Mutations in a minibinder designed against a PTS EIIB type-3 domain

The target was a PTS EIIB type-3 domain-containing protein from Bacillota.

Target sequence: MIKILLCCGGGFSSSFVAERMKKEIQNLGMEDDVMIEFSPFSIAKNRFLEFDIVVCCPHLNIYVKQLVEKEDIPIPIYVLPPRMYGNMEIKEIYQDACDLIQMFQETHQNPVHFPHEDNVLRITRQCAYRHQ

Starting binder sequence: NKILLAYFMLLDFLQMETAEELEEQKDYFLDMVDDVLEEESEEVRRRIRRIFRRIIRRVIRRRRQ

Predicted starting complex, target first:
């Protein structure tokens, strides 16, 4: 089971998205594969070790970069492409999370991103990277 | 439903503490909202961008006092 911590600034958008994705986990029968919780980004690092990956809303990109420049973060942080964030499809996010957890074990680089996806605004895909 | 998500994104964005942070990031934020709303008509996206820009400018002005 993969444990995802979903983050936004004050938690307004991530709590909305997380509730939608929790319902989708139930509807798809994915309770044994993935769990999701939300936290405001400002307090999220207190909980990082409870989770396998942090998934951040795209408008936090600069704050994620600032965090990983100042601190050594022991789990991957993934800034979600805007169109995937808008779609709120847990199945696609889960597949990206699986791949990025493995990639983090090999590179130890944060934030994690797929090849050629350094700039979040240039990412137009709506589905998991493996489906490209 | 994605318009509601965009509104929540705006509320998160407006929680930045300083006018300088808001000013620096506002265009990036607005571009991101536009991508989230890609399924909406161009007219809807344009109207949302205009409304959000106006709100952000008003908050920046208020915090600079």
């Amino acid at each position: 089971m993969i444990k995802i911590l979903l983050c936004c600034g004050g938690g307004f958008s991530s709590s909305f998205v997380a509730e939608r994705m929790k319902k989708e986990i139930q509807n798809l029968g994915m309770e044994d594969d993935v769990m999701i919780e939300f936290s405001p980004f400002s307090i999220a690092k207190n909980r990082f070790l409870e989770f396998d990956i942090v998934v951040c809303c795209p408008h936090l990109n600069i704050y994620v970069k600032q965090l990983v420049e100042k601190e050594d973060i022991p789990i991957p942080i993934y800034v979600l492409p805007p169109r995937m964030y808008g779609n709120m499809e847990i199945k696609e996010i889960y597949q990206d999370a699986c791949d990025l957890i493995q990639m983090f074990q090999e590179t130890h680089q944060n934030p994690v991103h797929f090849p050629h996806e350094d700039n979040v605004l240039r990412i137009t895909r709506q589905c998991a990277y493996r489906h490209q | 439903n994605k318009i509601l998500l965009a509104y929540f994104m705006l509320l998160d964005f407006l929680q930045m503490e300083t006018a300088e942070e808001l000013e620096e990031q506002k265009d990036y934020f607005l571009d991101m909202v536009d991508d989230v709303l890609e399924e909406e008509s161009e007219e809807v996206r344009r109207r949302i961008r205009r409304i959000f820009r106006r709100i952000i400018r008003r908050v920046i002005r208020r915090r600079r006092q």

All structures and outcomes below were computational predictions, not laboratory measurements.

The first mutant changed binder aspartate 31 to glutamate and valine 36 to alanine, both in helix 2. Against the starting design, predicted binding was equivalent. Their respective contacts with target Leu121 and Pro82 became marginal, suggesting that neither needed to be close. The starting design remained the current lead.

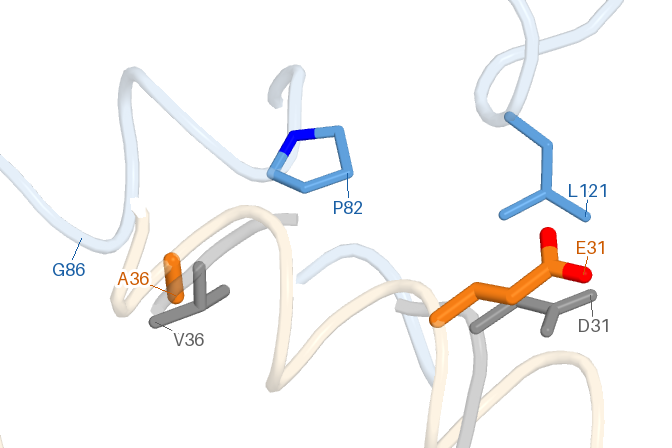
Aspartate 31 to glutamate and valine 36 to alanine, with old side chains gray, new ones orange, and target Pro82, Gly86 and Leu121 blue. Only one of the repeated predictions is pictured each time, with dashes for its possible hydrogen bonds; the discussion ignores those that don't recur across predictions.

With phenylalanine 8 to serine and aspartate 12 to tyrosine applied in helix 1, predicted binding was greatly reduced. Phe8 had rested against target Phe12, Ser13 and Phe16, while binder Asp12 had hydrogen-bonded to the target backbone from Gly11 to Ser13. The mutant could not be placed reliably. A bulky tyrosine may fit poorly where a small carboxylate accepted backbone hydrogen bonds, although neither mutation was tested alone.

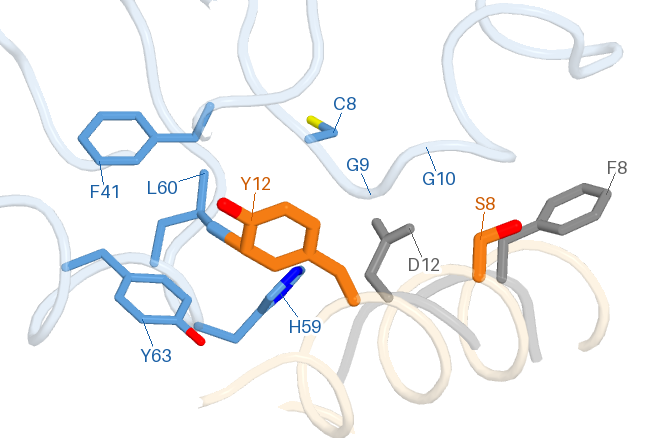
Phenylalanine 8 to serine and aspartate 12 to tyrosine, with target Cys8, Gly9, Gly10 and His59.

Lysine 2 to histidine in helix 1, with phenylalanine 29 to asparagine in helix 2, gave much worse expected binding. Lys2 had touched target Gly86 and hydrogen-bonded to Asn87, and binder Phe29 had lain against target His59. The mutant's position was uncertain, and losing either the long lysine or the aromatic ring could have been responsible.

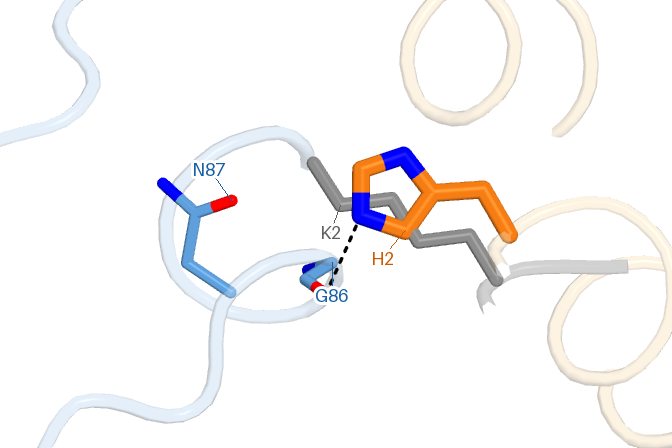
Lysine 2 to histidine, with target Gly86 and Asn87.

The glutamine 25 to arginine mutant, modelled with the target, seemed no different as a binder. This helix 2 residue kept its contact with target Ile62 and added a hydrogen bond to Tyr63. Binder Tyr28 lost its bond to the target Pro58 backbone, possibly offsetting the gain, and the mutation was not kept.

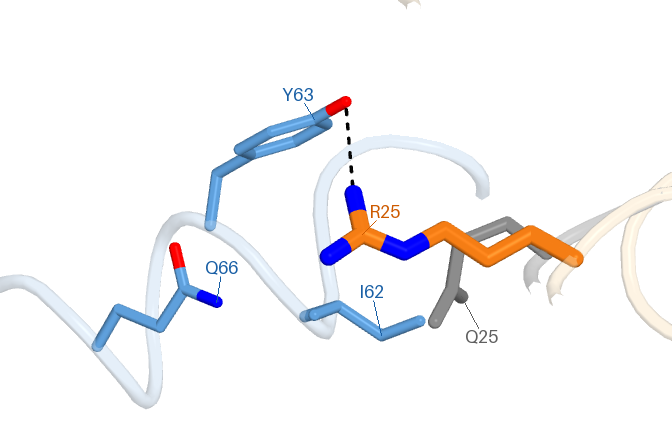
Glutamine 25 to arginine, with target Ile62, Tyr63 and Gln66.

Compared with the current lead, phenylalanine 8 to methionine was predicted to be equivalent and was not adopted. Methionine reached the same target residues, Phe12, Ser13 and Phe16, so the aromatic ring appeared dispensable.

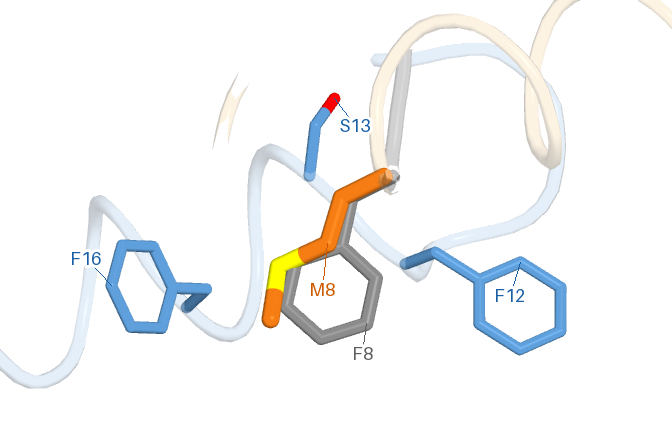
Phenylalanine 8 to methionine, with target Phe12, Ser13 and Phe16.

With leucine 5 to glutamine applied in helix 1, computed binding was reduced. Leu5 had nestled among target Phe16, Tyr85 and Met88. The mutant yielded no dependable complex, but a polar amide would plausibly suit this hydrophobic patch less well than leucine.

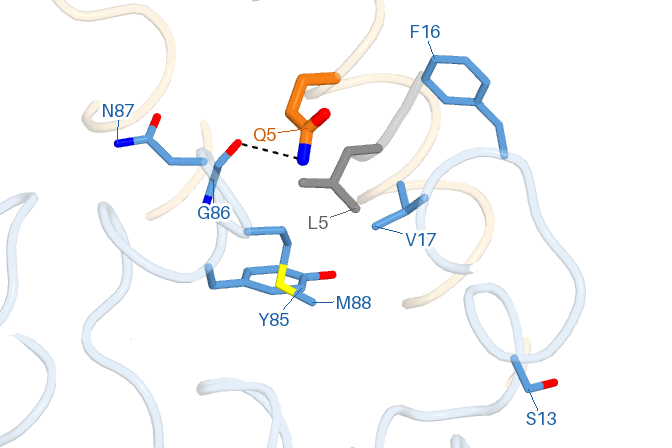
Leucine 5 to glutamine, with target Phe16, Tyr85 and Met88.

Methionine 32 to valine in helix 2 gave much better expected binding, and this mutant became the current lead. Met32 had contacted target Pro58, His59 and Pro82, whereas valine touched only the prolines. A compact hydrophobic side chain may sit more comfortably against their rings, although no new contact accounted for so large a gain.

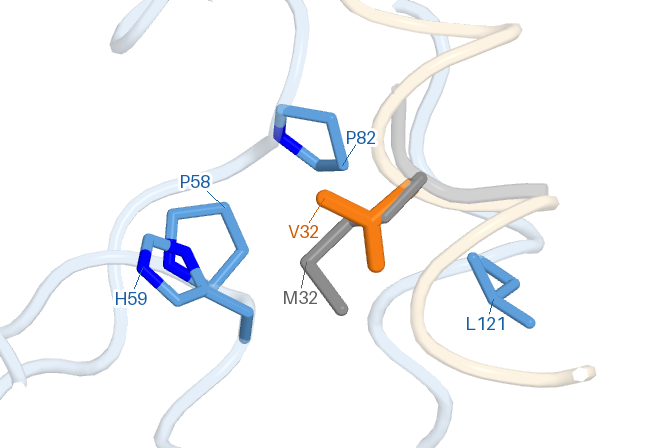
Methionine 32 to valine, with target Pro58, His59 and Pro82.

The aspartate 35 to valine mutant, modelled in the complex, appeared to be a weaker binder. Both side chains met target Pro82 from helix 2. However, binder Val32 exchanged its contact with target Pro82 for one with His59, and binder Gln15 lost its hydrogen bond to the target Gly10 backbone. Branching close to the backbone at position 35 may have disturbed the seating of the helix.

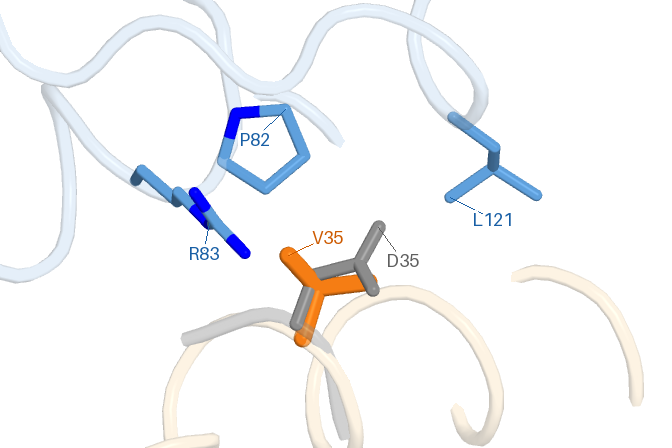
Aspartate 35 to valine, with target Pro82, Arg83 and Leu121.

Against the current lead, methionine 9 to leucine in helix 1 with tyrosine 28 to asparagine in helix 2 was predicted to bind more weakly. Leu9 retained target Tyr85 but traded His59 for Ser13. Binder Asn28 still reached target Leu121, but lacked tyrosine's contact with Asn61 and its hydrogen bond to the Pro58 backbone. Loss of the ring's broad surface was a plausible cause, though Leu9 could also have contributed.

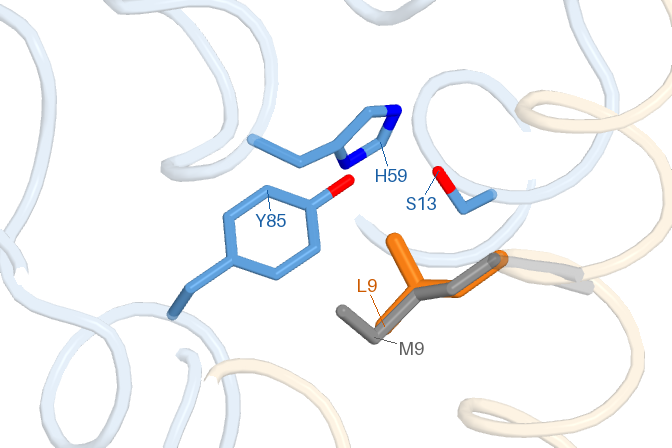
Methionine 9 to leucine, with target Ser13, His59 and Tyr85.

With tyrosine 28 to arginine and aspartate 35 to glutamate applied, modelled binding fell sharply. Arg28 kept target Leu121 but met His59 and Ile62 in place of Pro58 and Asn61. Binder Glu35 formed a salt bridge with target Arg83, while binder Leu5 lost target Phe16 and Tyr85. The added charge pair apparently could not compensate for the disrupted packing.

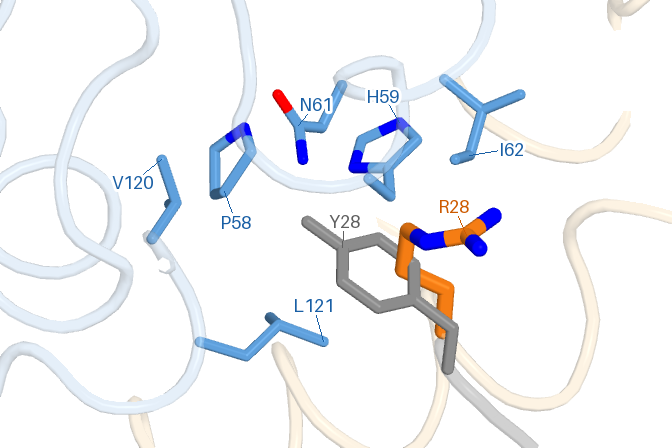
Tyrosine 28 to arginine, with target Pro58, His59, Asn61, Ile62 and Leu121.

Phenylalanine 8 to aspartate, with glutamate 21 to leucine in helix 2, gave better expected binding, and both mutations entered the current lead. Leu21 settled against target Tyr63, which glutamate had only grazed. Binder Asp8 kept target Ser13 but gave up Phe12 and Phe16, and binder Glu38 gained a salt bridge to target Arg83. Covering the tyrosine ring with a nonpolar side chain may have helped, but neither mutation could be credited alone.

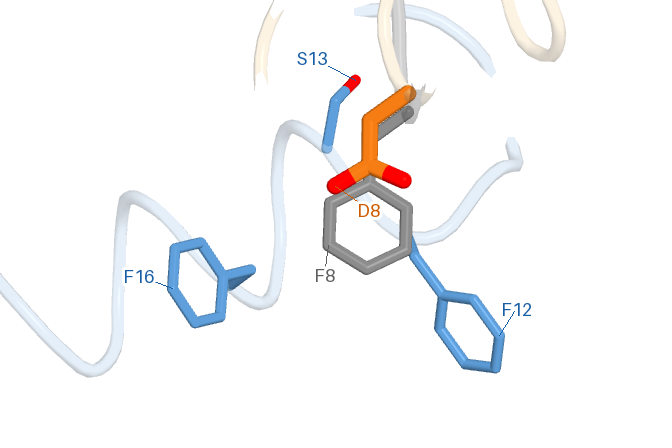
Phenylalanine 8 to aspartate, with target Phe12, Ser13 and Phe16.

The mutant combining glutamine 15 to leucine in helix 1 with aspartate 35 to asparagine seemed no different when modelled, and was set aside. Leu15, like glutamine, only skimmed target Gly10, and it also brushed Tyr63. Binder Asn35 stayed against target Pro82 and replaced the current lead's salt bridge to Arg83 with a hydrogen bond, suggesting that a charge was unnecessary here.

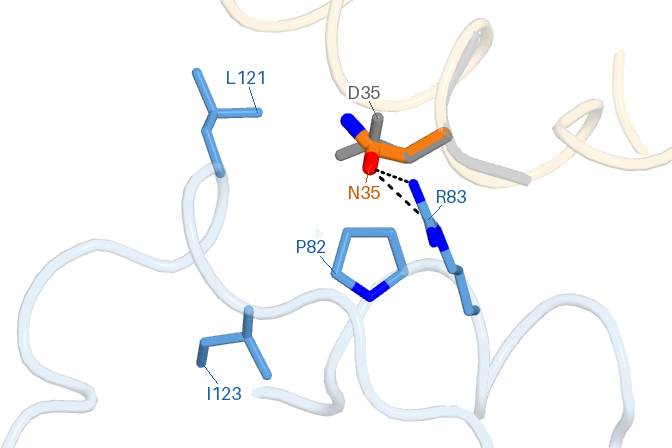
Aspartate 35 to asparagine, with target Pro82 and Arg83.

Relative to the current lead, methionine 16 to glutamate with glutamate 38 to serine, both in loops, weakened predicted binding. Glu16 lost methionine's contact with target Tyr63. Binder Ser38 still touched target Arg83, but lacked the salt bridge to it and the hydrogen bond to Gln126. Either the lost nonpolar cover or the lost polar links could explain the decline.

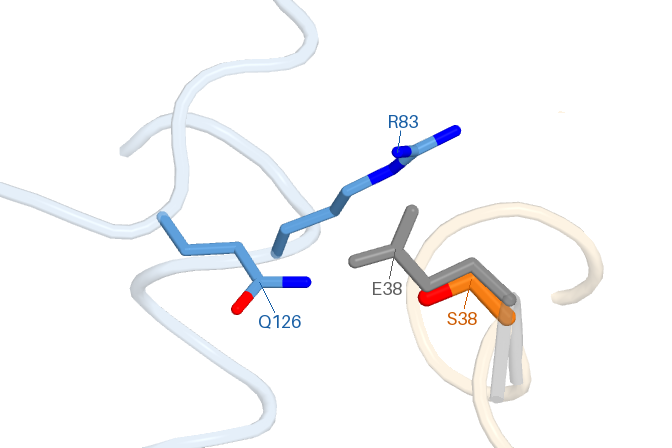
Glutamate 38 to serine, with target Arg83 and Gln126.

With tyrosine 28 to phenylalanine applied, binding was predicted to be maintained, and the current lead stood. The ring still lay against target Asn61 and Leu121, although the contact and backbone hydrogen bond with Pro58 disappeared. The ring therefore seemed to matter more than its hydroxyl.

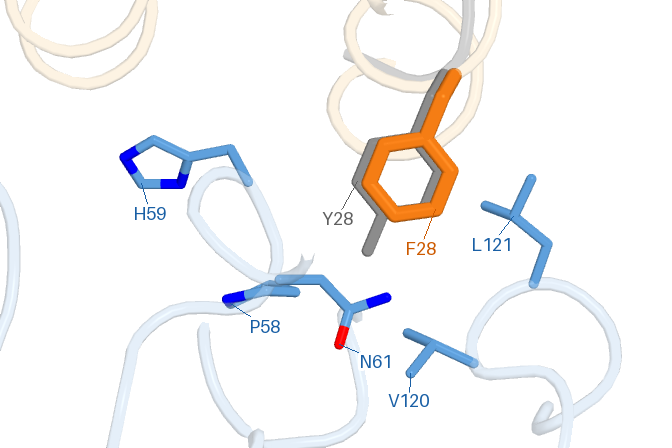
Tyrosine 28 to phenylalanine, with target Pro58, Asn61 and Leu121.

Aspartate 35 to alanine, with isoleucine 51 to arginine in helix 3, gave better expected binding, and both were carried forward. Ala35 retained target Pro82 while giving up Arg83, including the salt bridge. Binder position 51 made no persistent target contact before or after. Small, helix-favoring alanine may have steadied helix 2, or Arg51 may have acted indirectly; the contacts did not explain the gain.

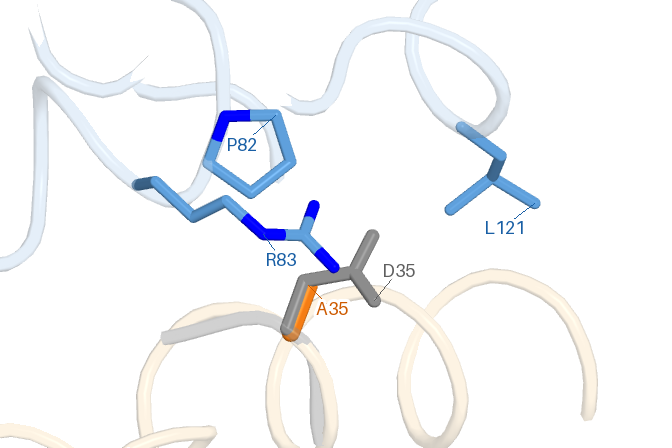
Aspartate 35 to alanine, with target Pro82, Arg83 and Leu121.

The aspartate 8 to glutamate mutant, modelled with the target, appeared to bind about as well as the current lead and was not retained. The longer side chain still touched target Ser13 and now reached Phe12, but lost aspartate's hydrogen bond to Ser13, apparently an even exchange.

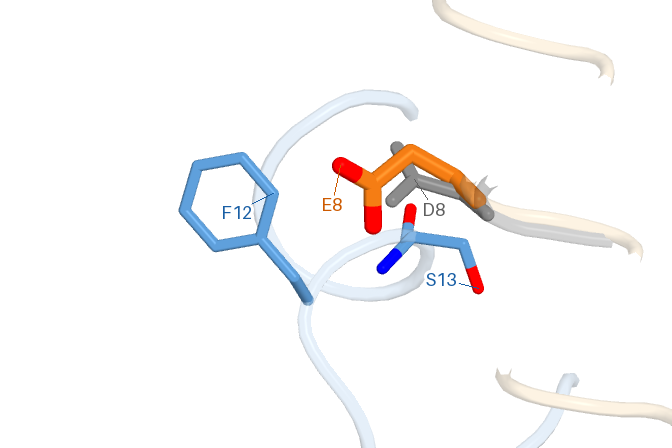
Aspartate 8 to glutamate, with target Phe12 and Ser13.

Against the current lead, methionine 16 to asparagine with valine 32 to glutamate was predicted to bind far more weakly. Met16 had leaned on target Tyr63, and binder Val32 on target Pro58 and Pro82. No trustworthy arrangement emerged for the mutant. Burying a carboxylate against the prolines would probably be costly, although the polar residue at position 16 may have shared responsibility.

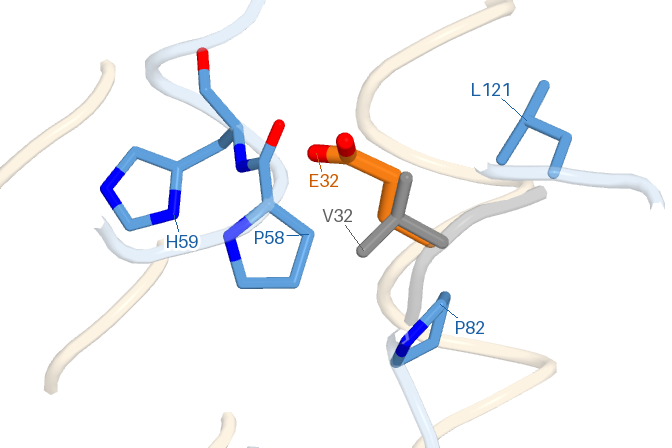
Valine 32 to glutamate, with target Pro58, His59 and Pro82.

With tyrosine 28 to arginine and valine 36 to leucine applied, computed binding was greatly reduced. The binder's placement was too uncertain to assign new contacts. A flexible cation may have been a poor substitute for the ring beside target Pro58, Asn61 and Leu121, and leucine may have crowded target Pro82 where valine had fitted.

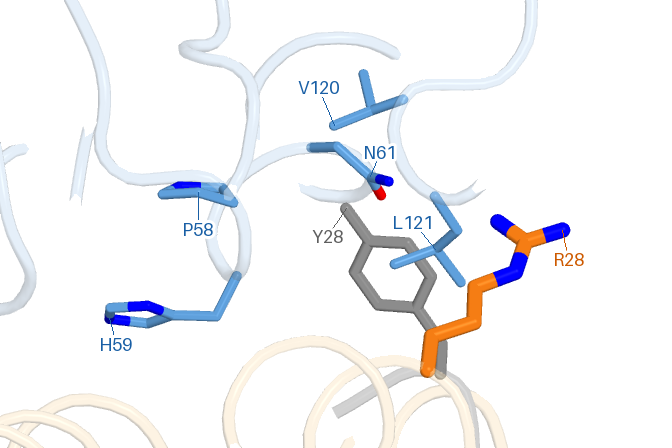
Tyrosine 28 to arginine, with target Pro58, Asn61 and Leu121.

Alanine 35 to glutamate with valine 36 to tyrosine gave much worse expected binding. Glu35 added a salt bridge to target Arg83, but binder Glu38 lost its own. Binder Tyr36 met target Tyr85 and Gly86 instead of Pro82. Binder Lys2 also lost its hydrogen bond to target Asn87, and binder Leu21 its contact with target Tyr63, suggesting that the larger pair shifted the binder.

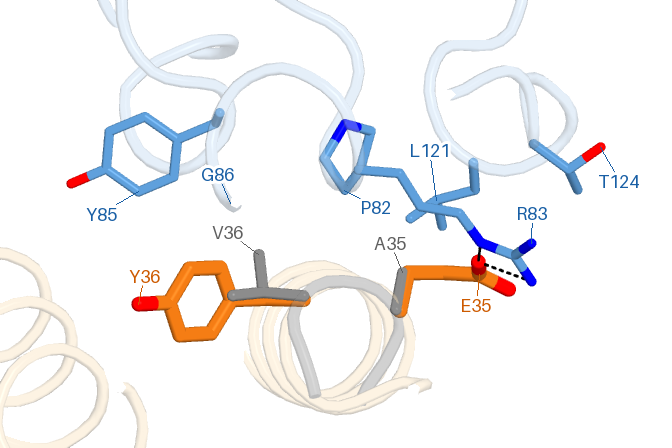
Alanine 35 to glutamate and valine 36 to tyrosine, with target Pro82, Arg83, Tyr85 and Gly86.

The best design overall carried phenylalanine 8 to aspartate, glutamate 21 to leucine, methionine 32 to valine, aspartate 35 to alanine and isoleucine 51 to arginine. It was predicted to bind far better than the starting design, with a confidently modelled interface.

Final binder sequence: NKILLAYDMLLDFLQMETAELLEEQKDYFLDVVDAVLEEESEEVRRRIRRRFRRIIRRVIRRRRQ

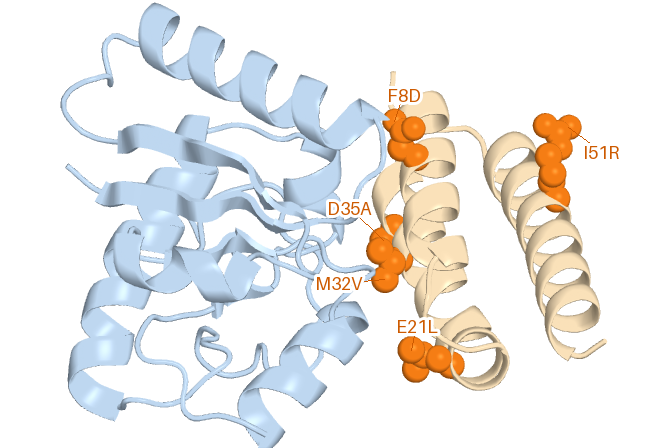
The final complex, with the target pale blue, the binder pale orange and the side chains that differ from the start as orange spheres.

The predictions favored a close, largely nonpolar fit along binder helix 2. The clearest preference was for compact valine at position 32, against target Pro58 and Pro82. Binder position 28 did best with an aromatic ring beside target Asn61 and Leu121. Paired mutations pointed, less firmly, to alanine at 35 and valine or alanine at 36 beside target Pro82, and to hydrophobic residues at binder positions 16 and 21 over target Tyr63.

In helix 1, the predictions favored hydrophobic Leu5 against target Tyr85 and Met88, whereas binder position 8 accommodated nonpolar or acidic side chains. The best design also retained binder Asp12 at the target's glycine-rich loop, binder Met9 and Phe29 against target His59, binder Lys2 at target Asn87, and binder Glu38 at target Arg83 and Gln126. Each of these was replaced only in a double mutant that fared worse, so its individual importance remained an inference.

The predictions disfavored glutamine at binder position 5 and valine at 35. On the evidence of paired mutations, they also argued against a charge at 32, polar residues at 16, loss of the ring at 28, and bulk at 12 or 36. An added salt bridge from position 35 to target Arg83 did not rescue predicted binding when the surrounding packing was disturbed.